Editing a nanobody against sarcosine oxidase subunit gamma

The target is sarcosine oxidase subunit gamma, from Alphaproteobacteria: MRLASLAARGADIDGFRAAVEREFGAALPLRPGRSAHGTTAFVCSGRHQWLVVGGASGELLPRLASCVGESGYVTDLTGSRTVVRISGTRARDGLMKLLPIDLHEDAFCVGSAASTVAVRMPVQIWQTDEGPTYEITASRSYGLSLWKALLAAFAEYGCETVR

The starting nanobody, numbered sequentially along its chain: QVQLVESGGGLVQAGGSLRLSCAASGRTFILFTMGWFRQAPGKEREFVAAIGQDGGSTYYADSVKGRFTISRDNAKNTVYLQMNSLKPEDTAVYYCAAANQLFPSEDADDYDYWGQGTQVTVSS

Modelled complex:
């Protein structure tokens, strides 16, 4: 999994968006949300800025940089942020014990994304499928604390950890 | 519901240094990107520097790059602007700003909360 930040530079957001969408085949969300195509996903992280999630291939960063040139900023986050995937029929229940947000289906669905706090750790979370599956990201410095908080939240349901 | 209070401004000779501080009230400081903007008399407000939520991302205006350093101390809910090698054209009111977003922005319209400003005057 590769992770990057992408931010628009300058006033022409429509042109910036069109260029990225043409290259990657996915819409750039202008409001909190996630859009994906193939192995690439874009998650709104603020006004005119996104987290970009790519597959294991090494081409995400070069493609982004080449695509936006001087019209945007691209930074590699793969080594500086932790991503945890949570999946299963009880995923929503366990996560709502940890996060102060409503994850019920009518409030949070595939394509939804949010910035919030897990305990005192700033995190971003998004839903990737109807299983449901969620991915949570935090700074790498919180990686162990986030992992422990998730295990504690899911203790009553049981969980299987995979690498 | 966030209040921002700047301090550390004043009068300084050209070539000198100042350190601005911005104290934030409220429990959500760790969720904010923080920025510094400035406005000289008769001019538009302009971007100076910004620092992202985790402190790892920083942006600087070209006119201050290499002379100014932005930093944050999440334990104290405070962001700093260290200003070195000051020039008369740095004279302005400096404003602290906050946005609920992960990464820095140069665009003042992205910032939701603003301080009252602190005057910096650089004499020649």
């Amino acid at each position: 999994m590769r992770l990057a930040s992408l931010a628009a530079r300058g006033a022409d957001i429509d042109g910036f968006r069109a260029a990225v969408e043409r290259e990657f085949g996915a819409a750039l969300p202008l409001r909190p949300g996630r859009s994906a195509h193939g192995t690439t996903a874009f998650v709104c992280s603020g006004r005119h800025q996104w987290l970009v999630v790519g597959g294991a291939s090494g081409e995400l960063l070069p493609r982004l940089a080449s695509c936006v040139g001087e019209s945007g900023y691209v930074t590699d986050l793969t080594g500086s942020r932790t991503v945890v995937r949570i999946s299963g029929t009880r995923a929503r229940d366990g996560l709502m014990k940890l996060l102060p947000i409503d994850l019920h289906e009518d409030a949070f669905c595939v394509g939804s994304a949010a910035s919030t706090v897990a305990v005192r750790m700033p995190v971003q979370i998004w839903q990737t499928d109807e299983g449901p599956t969620y991915e949570i990201t935090a700074s790498r410095s919180y990686g162990l604390s986030l992992w422990k908080a998730l295990l504690a939240a899911f203790a009553e349901y049981g969980c299987e950890t995979v690498r | 519901q966030v209040q921002l209070v700047e301090s550390g401004g004043g009068l300084v000779q050209a070539g000198g240094s100042l350190r601005l501080s911005c104290a934030a009230s409220g429990r959500t400081f760790i969720l904010f990107t923080m920025g510094w903007f400035r406005q000289a008399p008769g001019k538009e407000r302009e971007f100076v520097a910004a620092i992202g939520q985790d402190g790892g991302s920083t942006y600087y205006a070209d006119s201050v790059k290499g002379r100014f350093t932005i930093s944050r101390d999440n334990a104290k809910n405070t962001v700093y602007l260290q200003m070195n090698s000051l020039k008369p054209e740095d004279t302005a009111v400096y404003y602290c700003a906050a946005a609920n977003q992960l990464f820095p922005s140069e665009d003042a319209d992205d910032y939701d909360y603003w301080g009252q400003g602190t005057q910096v005057t650089v004499s020649s």

All structures and effects on binding described here come from computation, not experiment.

1. Problem: In the binder's CDR3 loop, Q101 rests against target Q49, while F103 lies against target S5, S45, Q49, L51 and L77 and forms a backbone hydrogen bond to Q49. What do Q101->S and F103->V do together? Solution: The predicted effect is strongly negative, and the starting design remains the running best. The mutant cannot be placed reliably on the target. The smaller side chains may leave this patch underfilled, but neither edit can be blamed alone.

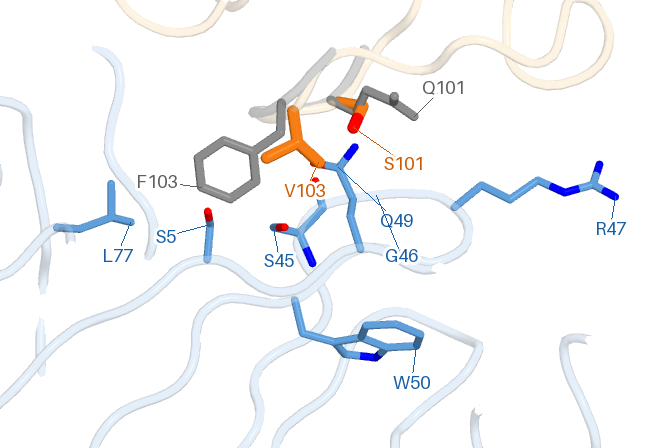
Q101->S and F103->V, laid onto the earlier pose near target S5, Q49 and L77, with old side chains gray, new ones orange and target residues blue. The close-ups each come from a single predicted structure, whose polar contacts are dashed; a bond that most other predictions lack is treated as absent in the text.

2. Problem: F103->Y adds only a hydroxyl to the binder's ring beside target L51 and L77. Does that matter? Solution: It does, and the predicted effect is negative. No dependable binding position emerges. Perhaps the hydroxyl lacks room or is costly to bury beside leucines.

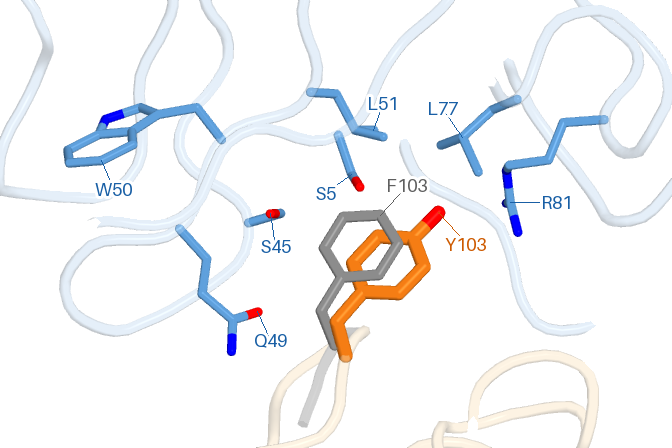
F103->Y among target S5, Q49, L51, L77 and R81.

3. Problem: What if F103->I offers those same target leucines an aliphatic side chain in place of the ring? Solution: The prediction is negative, and the mutant's placement is uncertain. Hydrophobicity alone seems insufficient: isoleucine is shorter and branches next to the backbone, a shape that may fit poorly here.

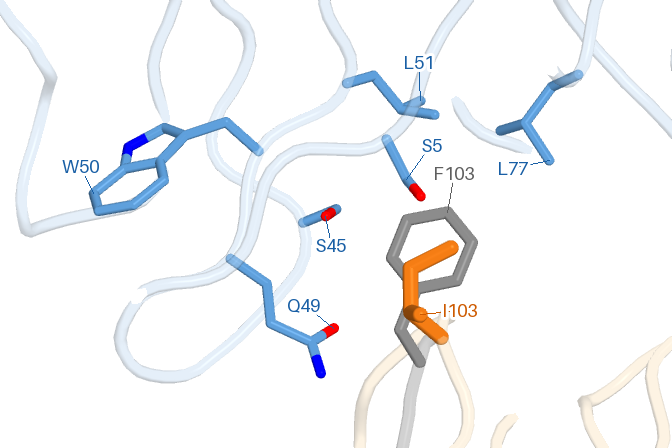
F103->I among target S5, Q49, L51 and L77.

4. Problem: Binder Y59, in CDR2, leans on target Y73. What happens when Y59->G removes its side chain? Solution: The predicted effect is positive, and this mutant becomes the running best. G59 makes no lasting contact, but in CDR1, binder I30 gains target V117 and binder L31 gains target T116. Binder F103 leaves target S45. Removing the ring may let the nanobody settle with CDR1 closer in.

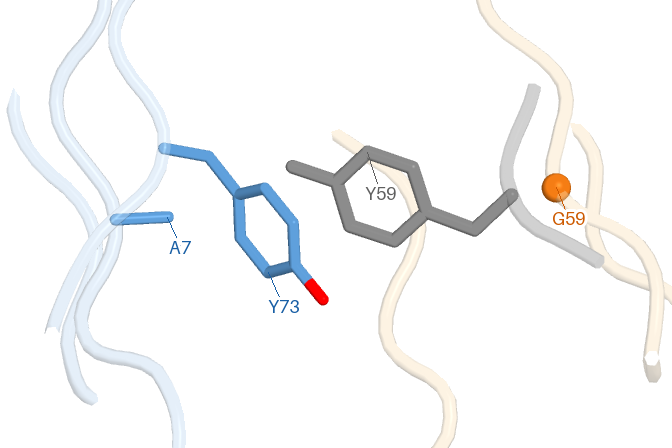
Y59->G near target A7 and Y73.

5. Problem: Binder L102 touches target S45, L51, R81 and Q124, and its backbone hydrogen-bonds to Q49 and the backbone of S45. How does L102->Y fare? Solution: The predicted effect is about neutral, so leucine stays. The nanobody adopts a different pose, with Y102 against target P100, T116 and V117. The similar outcome therefore does not show that tyrosine fits the leucine's site.

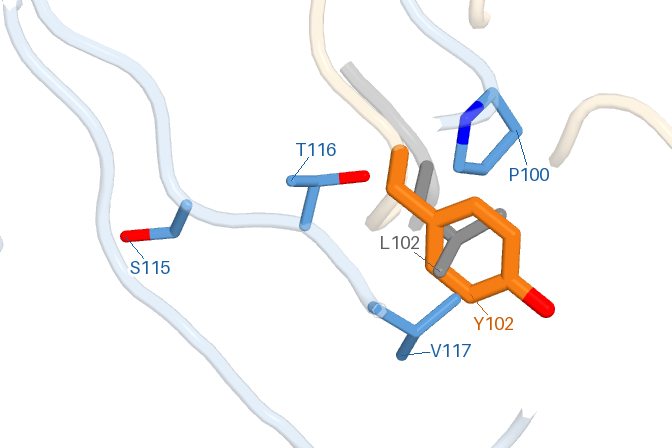
L102->Y, with the old binder laid onto the new pose, near target P100, T116 and V117.

6. Problem: Binder D107, in CDR3, has no stable partner on the target. What comes of D107->Q? Solution: The effect is predicted to be positive, and Q107 joins G59 in the running best. The glutamine just grazes target G10. Target R47 gains a hydrogen bond from the backbone of binder D109 and loses its salt bridge to binder D110. With so little direct contact, the benefit may come from removing a charge and letting this acidic stretch rearrange.

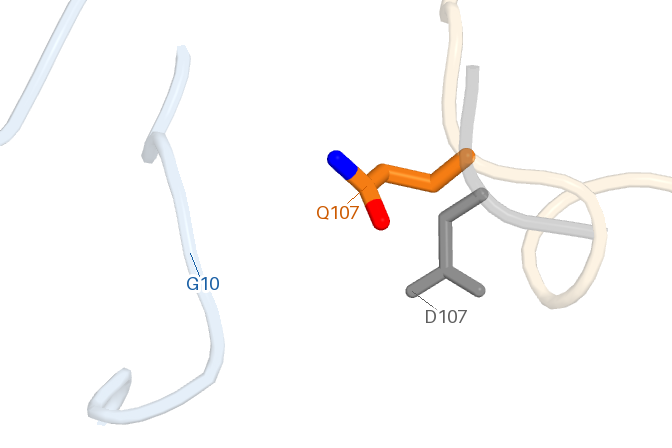
D107->Q beside target G10.

7. Problem: Binder G59 makes no sustained contact. What does G59->W, which supplies a large aromatic group, bring? Solution: A negative predicted effect, so glycine is kept. W59 reaches target A7 and Y73, but binder I30 moves from target V117 to P122, binder L31 loses target T116, and binder D54 loses target S139. Like the original tyrosine, tryptophan seems to buy local contact at the expense of the fit elsewhere.

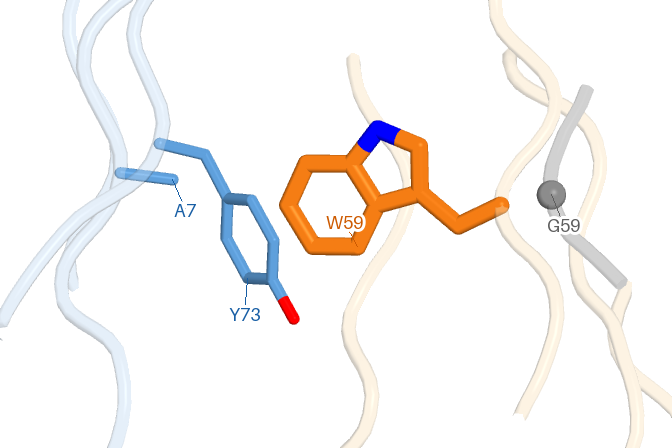
G59->W near target A7 and Y73.

8. Problem: Binder F103 now sits against target S5, Q49, L51 and L77. How does the site respond to F103->W? Solution: The predicted effect is strongly negative. W103 keeps those neighbors and its backbone bond and adds target W50, while binder P104 gains a backbone bond to target Q49. However, binder D54 loses its salt bridge to target R81 and its contact with S139, and binder L102 also leaves R81. The larger ring probably fits only by displacing other parts of the binder.

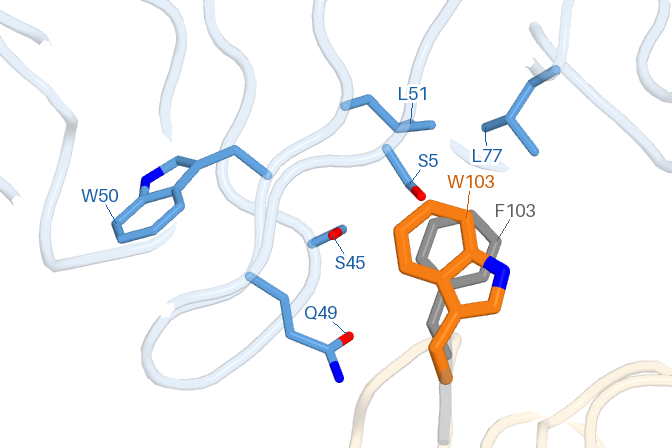
F103->W among target Q49, W50, L51 and L77.

9. Problem: Binder Q101 still meets target Q49, and binder F103 still covers the target's leucine patch. What do Q101->S and F103->V do with G59 and Q107 in place? Solution: Again the prediction is strongly negative. S101 only skims target S45, G46, R47 and Q49, and V103 retains just the backbone bond to Q49. Binder L102 loses its packing against target S45 and Q124, and the salt bridge from binder D54 to target R81 breaks. Together, the shorter side chains apparently leave the loop poorly supported.

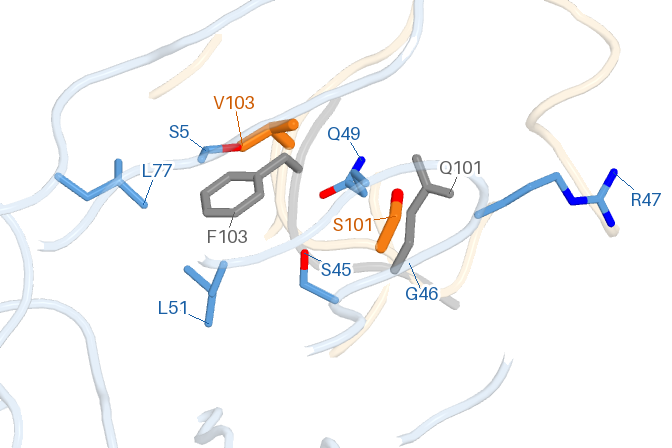
Q101->S and F103->V near target S45, R47, Q49, L51 and L77.

10. Problem: In CDR3, binder E106 hydrogen-bonds to target Y73, and binder D112 forms a salt bridge with target R47. What follows from E106->G with D112->Q? Solution: The pair has a negative predicted effect and is dropped. Neither new residue holds a contact. Target R47 returns to binder D110 and loses the backbone bond from binder D109. That replacement bridge probably cannot make up for the lost polar bonds, though each edit's share is unknown.

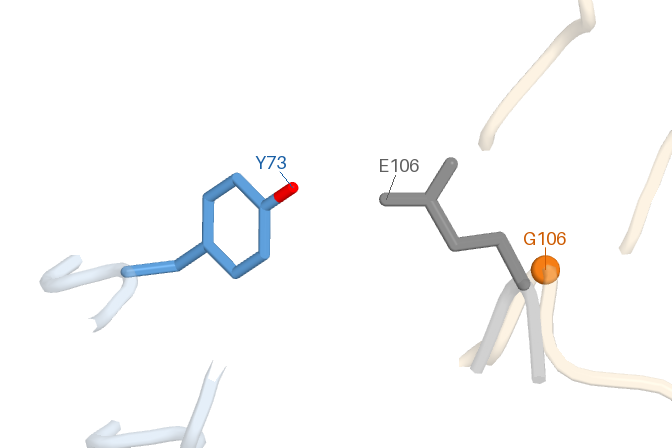
E106->G beside target Y73.

11. Problem: Binder P104 only brushes target Q49. Does P104->S, which loosens the CDR3 backbone, make a difference? Solution: The predicted effect is essentially neutral, and proline stays. Serine brushes Q49 just as lightly, and binder I30 picks up target P122. The proline ring appears to contribute little that serine cannot.

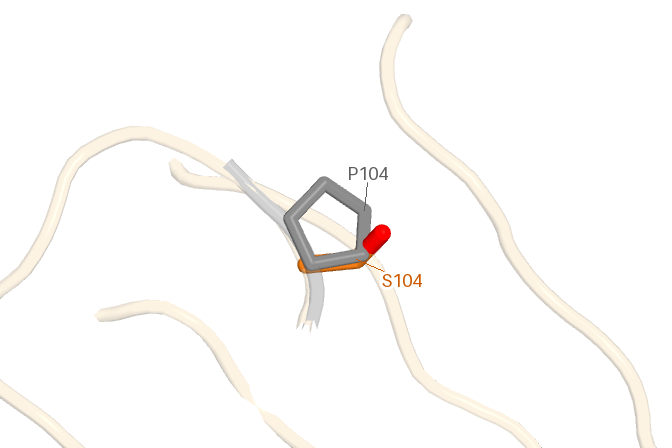
P104->S, with no target residue near enough to be drawn.

12. Problem: Binder I30 lies against target V117 and R120, and binder F103 against target S5, Q49, L51 and L77. What about I30->L with F103->M? Solution: The predicted effect is positive, and both edits enter the running best. L30 keeps only R120, while M103 trades L51 for target T75 and preserves the backbone bond to Q49. Binder Q107 gains a hydrogen bond to the backbone of target G10, although binder D54 loses its bridge to target R81 and binder L102 leaves target Q124. Flexible, unbranched methionine may follow this surface well, but neither edit is tested alone.

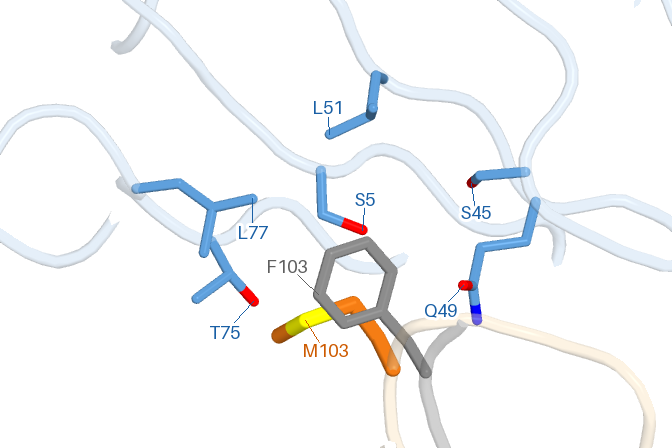
F103->M among target S5, Q49, L51, T75 and L77.

13. Problem: Binder N100, in CDR3, has only glancing contact with target S45 and G46. What does N100->Y change? Solution: The prediction is roughly neutral, so N100 remains. Tyrosine forms a hydrogen bond to the backbone of target S115. Its value may be offset by the cost of taking polar groups out of water.

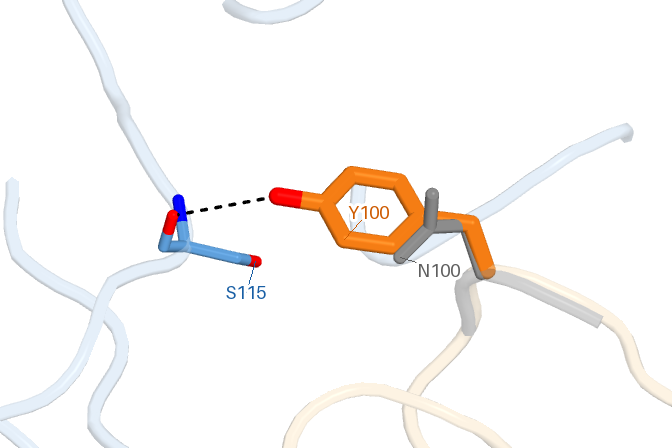
N100->Y beside target S115.

14. Problem: Binder L31 nestles against target T116, V117 and P122. What is the result of L31->Y? Solution: The computed effect is strongly negative, with no trustworthy pose to inspect. This largely nonpolar patch probably suits a compact leucine better than a long ring with a polar tip.

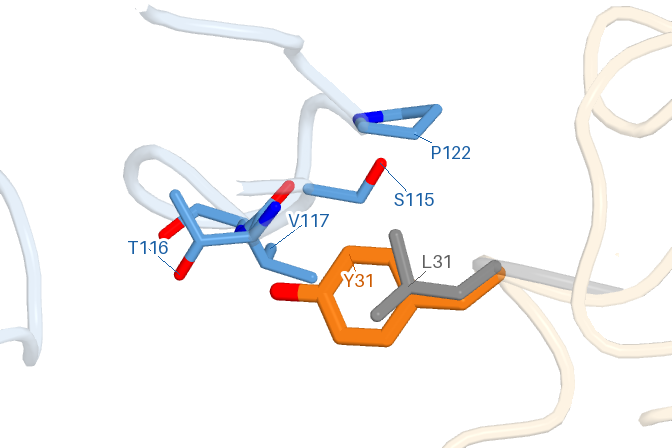
L31->Y, laid onto the earlier pose, near target T116, V117 and P122.

15. Problem: Binder D54, in CDR2, now only grazes target R81 and S139, while binder Q101 rests on target Q49. How do D54->T and Q101->E fare together? Solution: Their predicted effect is strongly negative, and the mutant has no well-defined placement. Burying a new charge at binder position 101 may be costly, as may removing one near target R81. This mutant cannot separate the two.

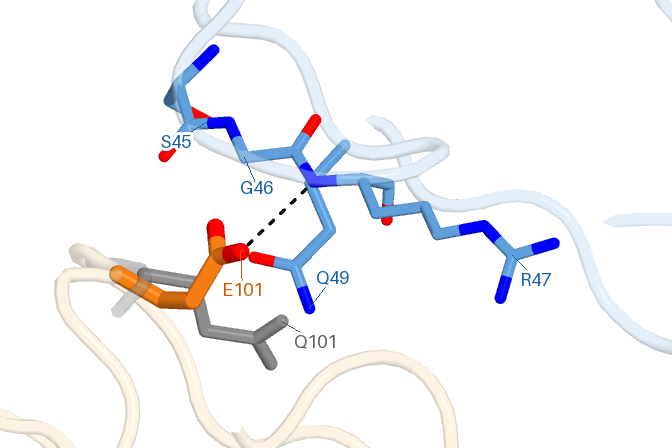
Q101->E near target S45, G46, R47 and Q49.

16. Problem: Binder L30 lies along target R120. What happens with L30->F? Solution: The predicted effect is large and negative. F30 meets target V117 instead, and its neighbor L31 loses both V117 and target P122. Binder L102 regains target Q124 but loses its backbone bond to target Q49. The ring seems to push L31 off its patch.

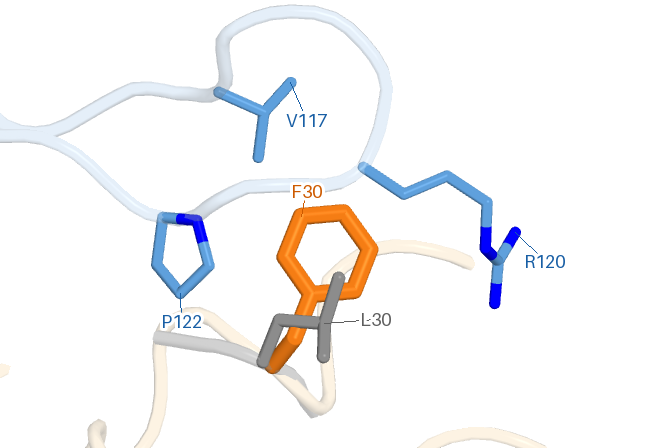
L30->F near target V117, R120 and P122.

17. Problem: Binder E106 hydrogen-bonds to target Y73, and binder D110 lightly touches target R47 and H48. What do E106->D and D110->L do? Solution: The prediction is strongly negative, and the running best is unchanged. No reliable complex emerges. Aspartate may be too short to reach Y73, and leucine removes a negative charge near R47, so either or both could be responsible.

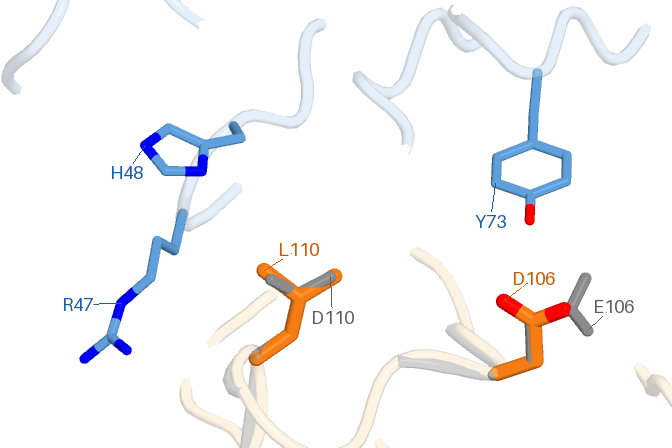
E106->D and D110->L, laid onto the earlier pose, near target R47, H48 and Y73.

The overall best is mutant 12, which carries I30->L, Y59->G, F103->M and D107->Q. Their combined predicted effect relative to the start is strongly positive, and the interface is modelled with confidence.

Its sequence is: QVQLVESGGGLVQAGGSLRLSCAASGRTFLLFTMGWFRQAPGKEREFVAAIGQDGGSTGYADSVKGRFTISRDNAKNTVYLQMNSLKPEDTAVYYCAAANQLMPSEQADDYDYWGQGTQVTVSS

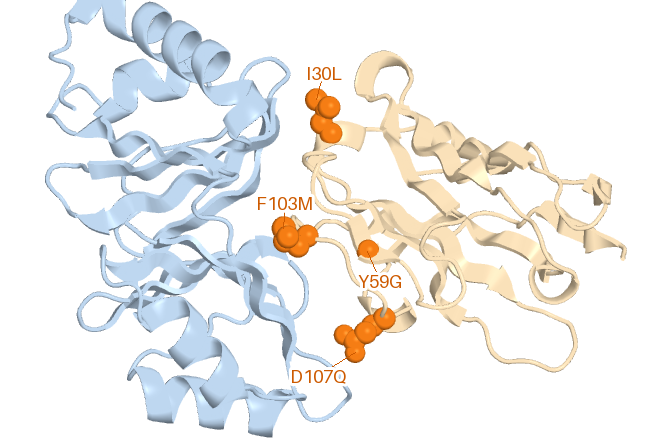
The whole final complex, with the target pale blue, the binder pale orange and side chains that differ from the start as orange spheres.

What does this target want from a binder? The predictions favor a CDR3 with Q101 against target Q49, L102 bonded through its backbone to target S45 and Q49, and a hydrophobic residue at 103 reaching target L77. Methionine, paired with L30, or phenylalanine serves there. Around this core they favor polar links: binder E106 to target Y73, binder Q107 to the backbone of target A8 and G10, and binder D112 and the D109 backbone to target R47.

In CDR1 they favor medium aliphatic side chains, with L30 on target R120 and L31 on target T116, V117 and P122. In CDR2, Q53 meets target P122 and Q124, and glycine is preferred at 59. On the binder, they disfavor aromatic bulk at 30, 31 and 59, larger rings or branching next to the backbone at 103, and the paired edits that replace Q101 or shorten E106.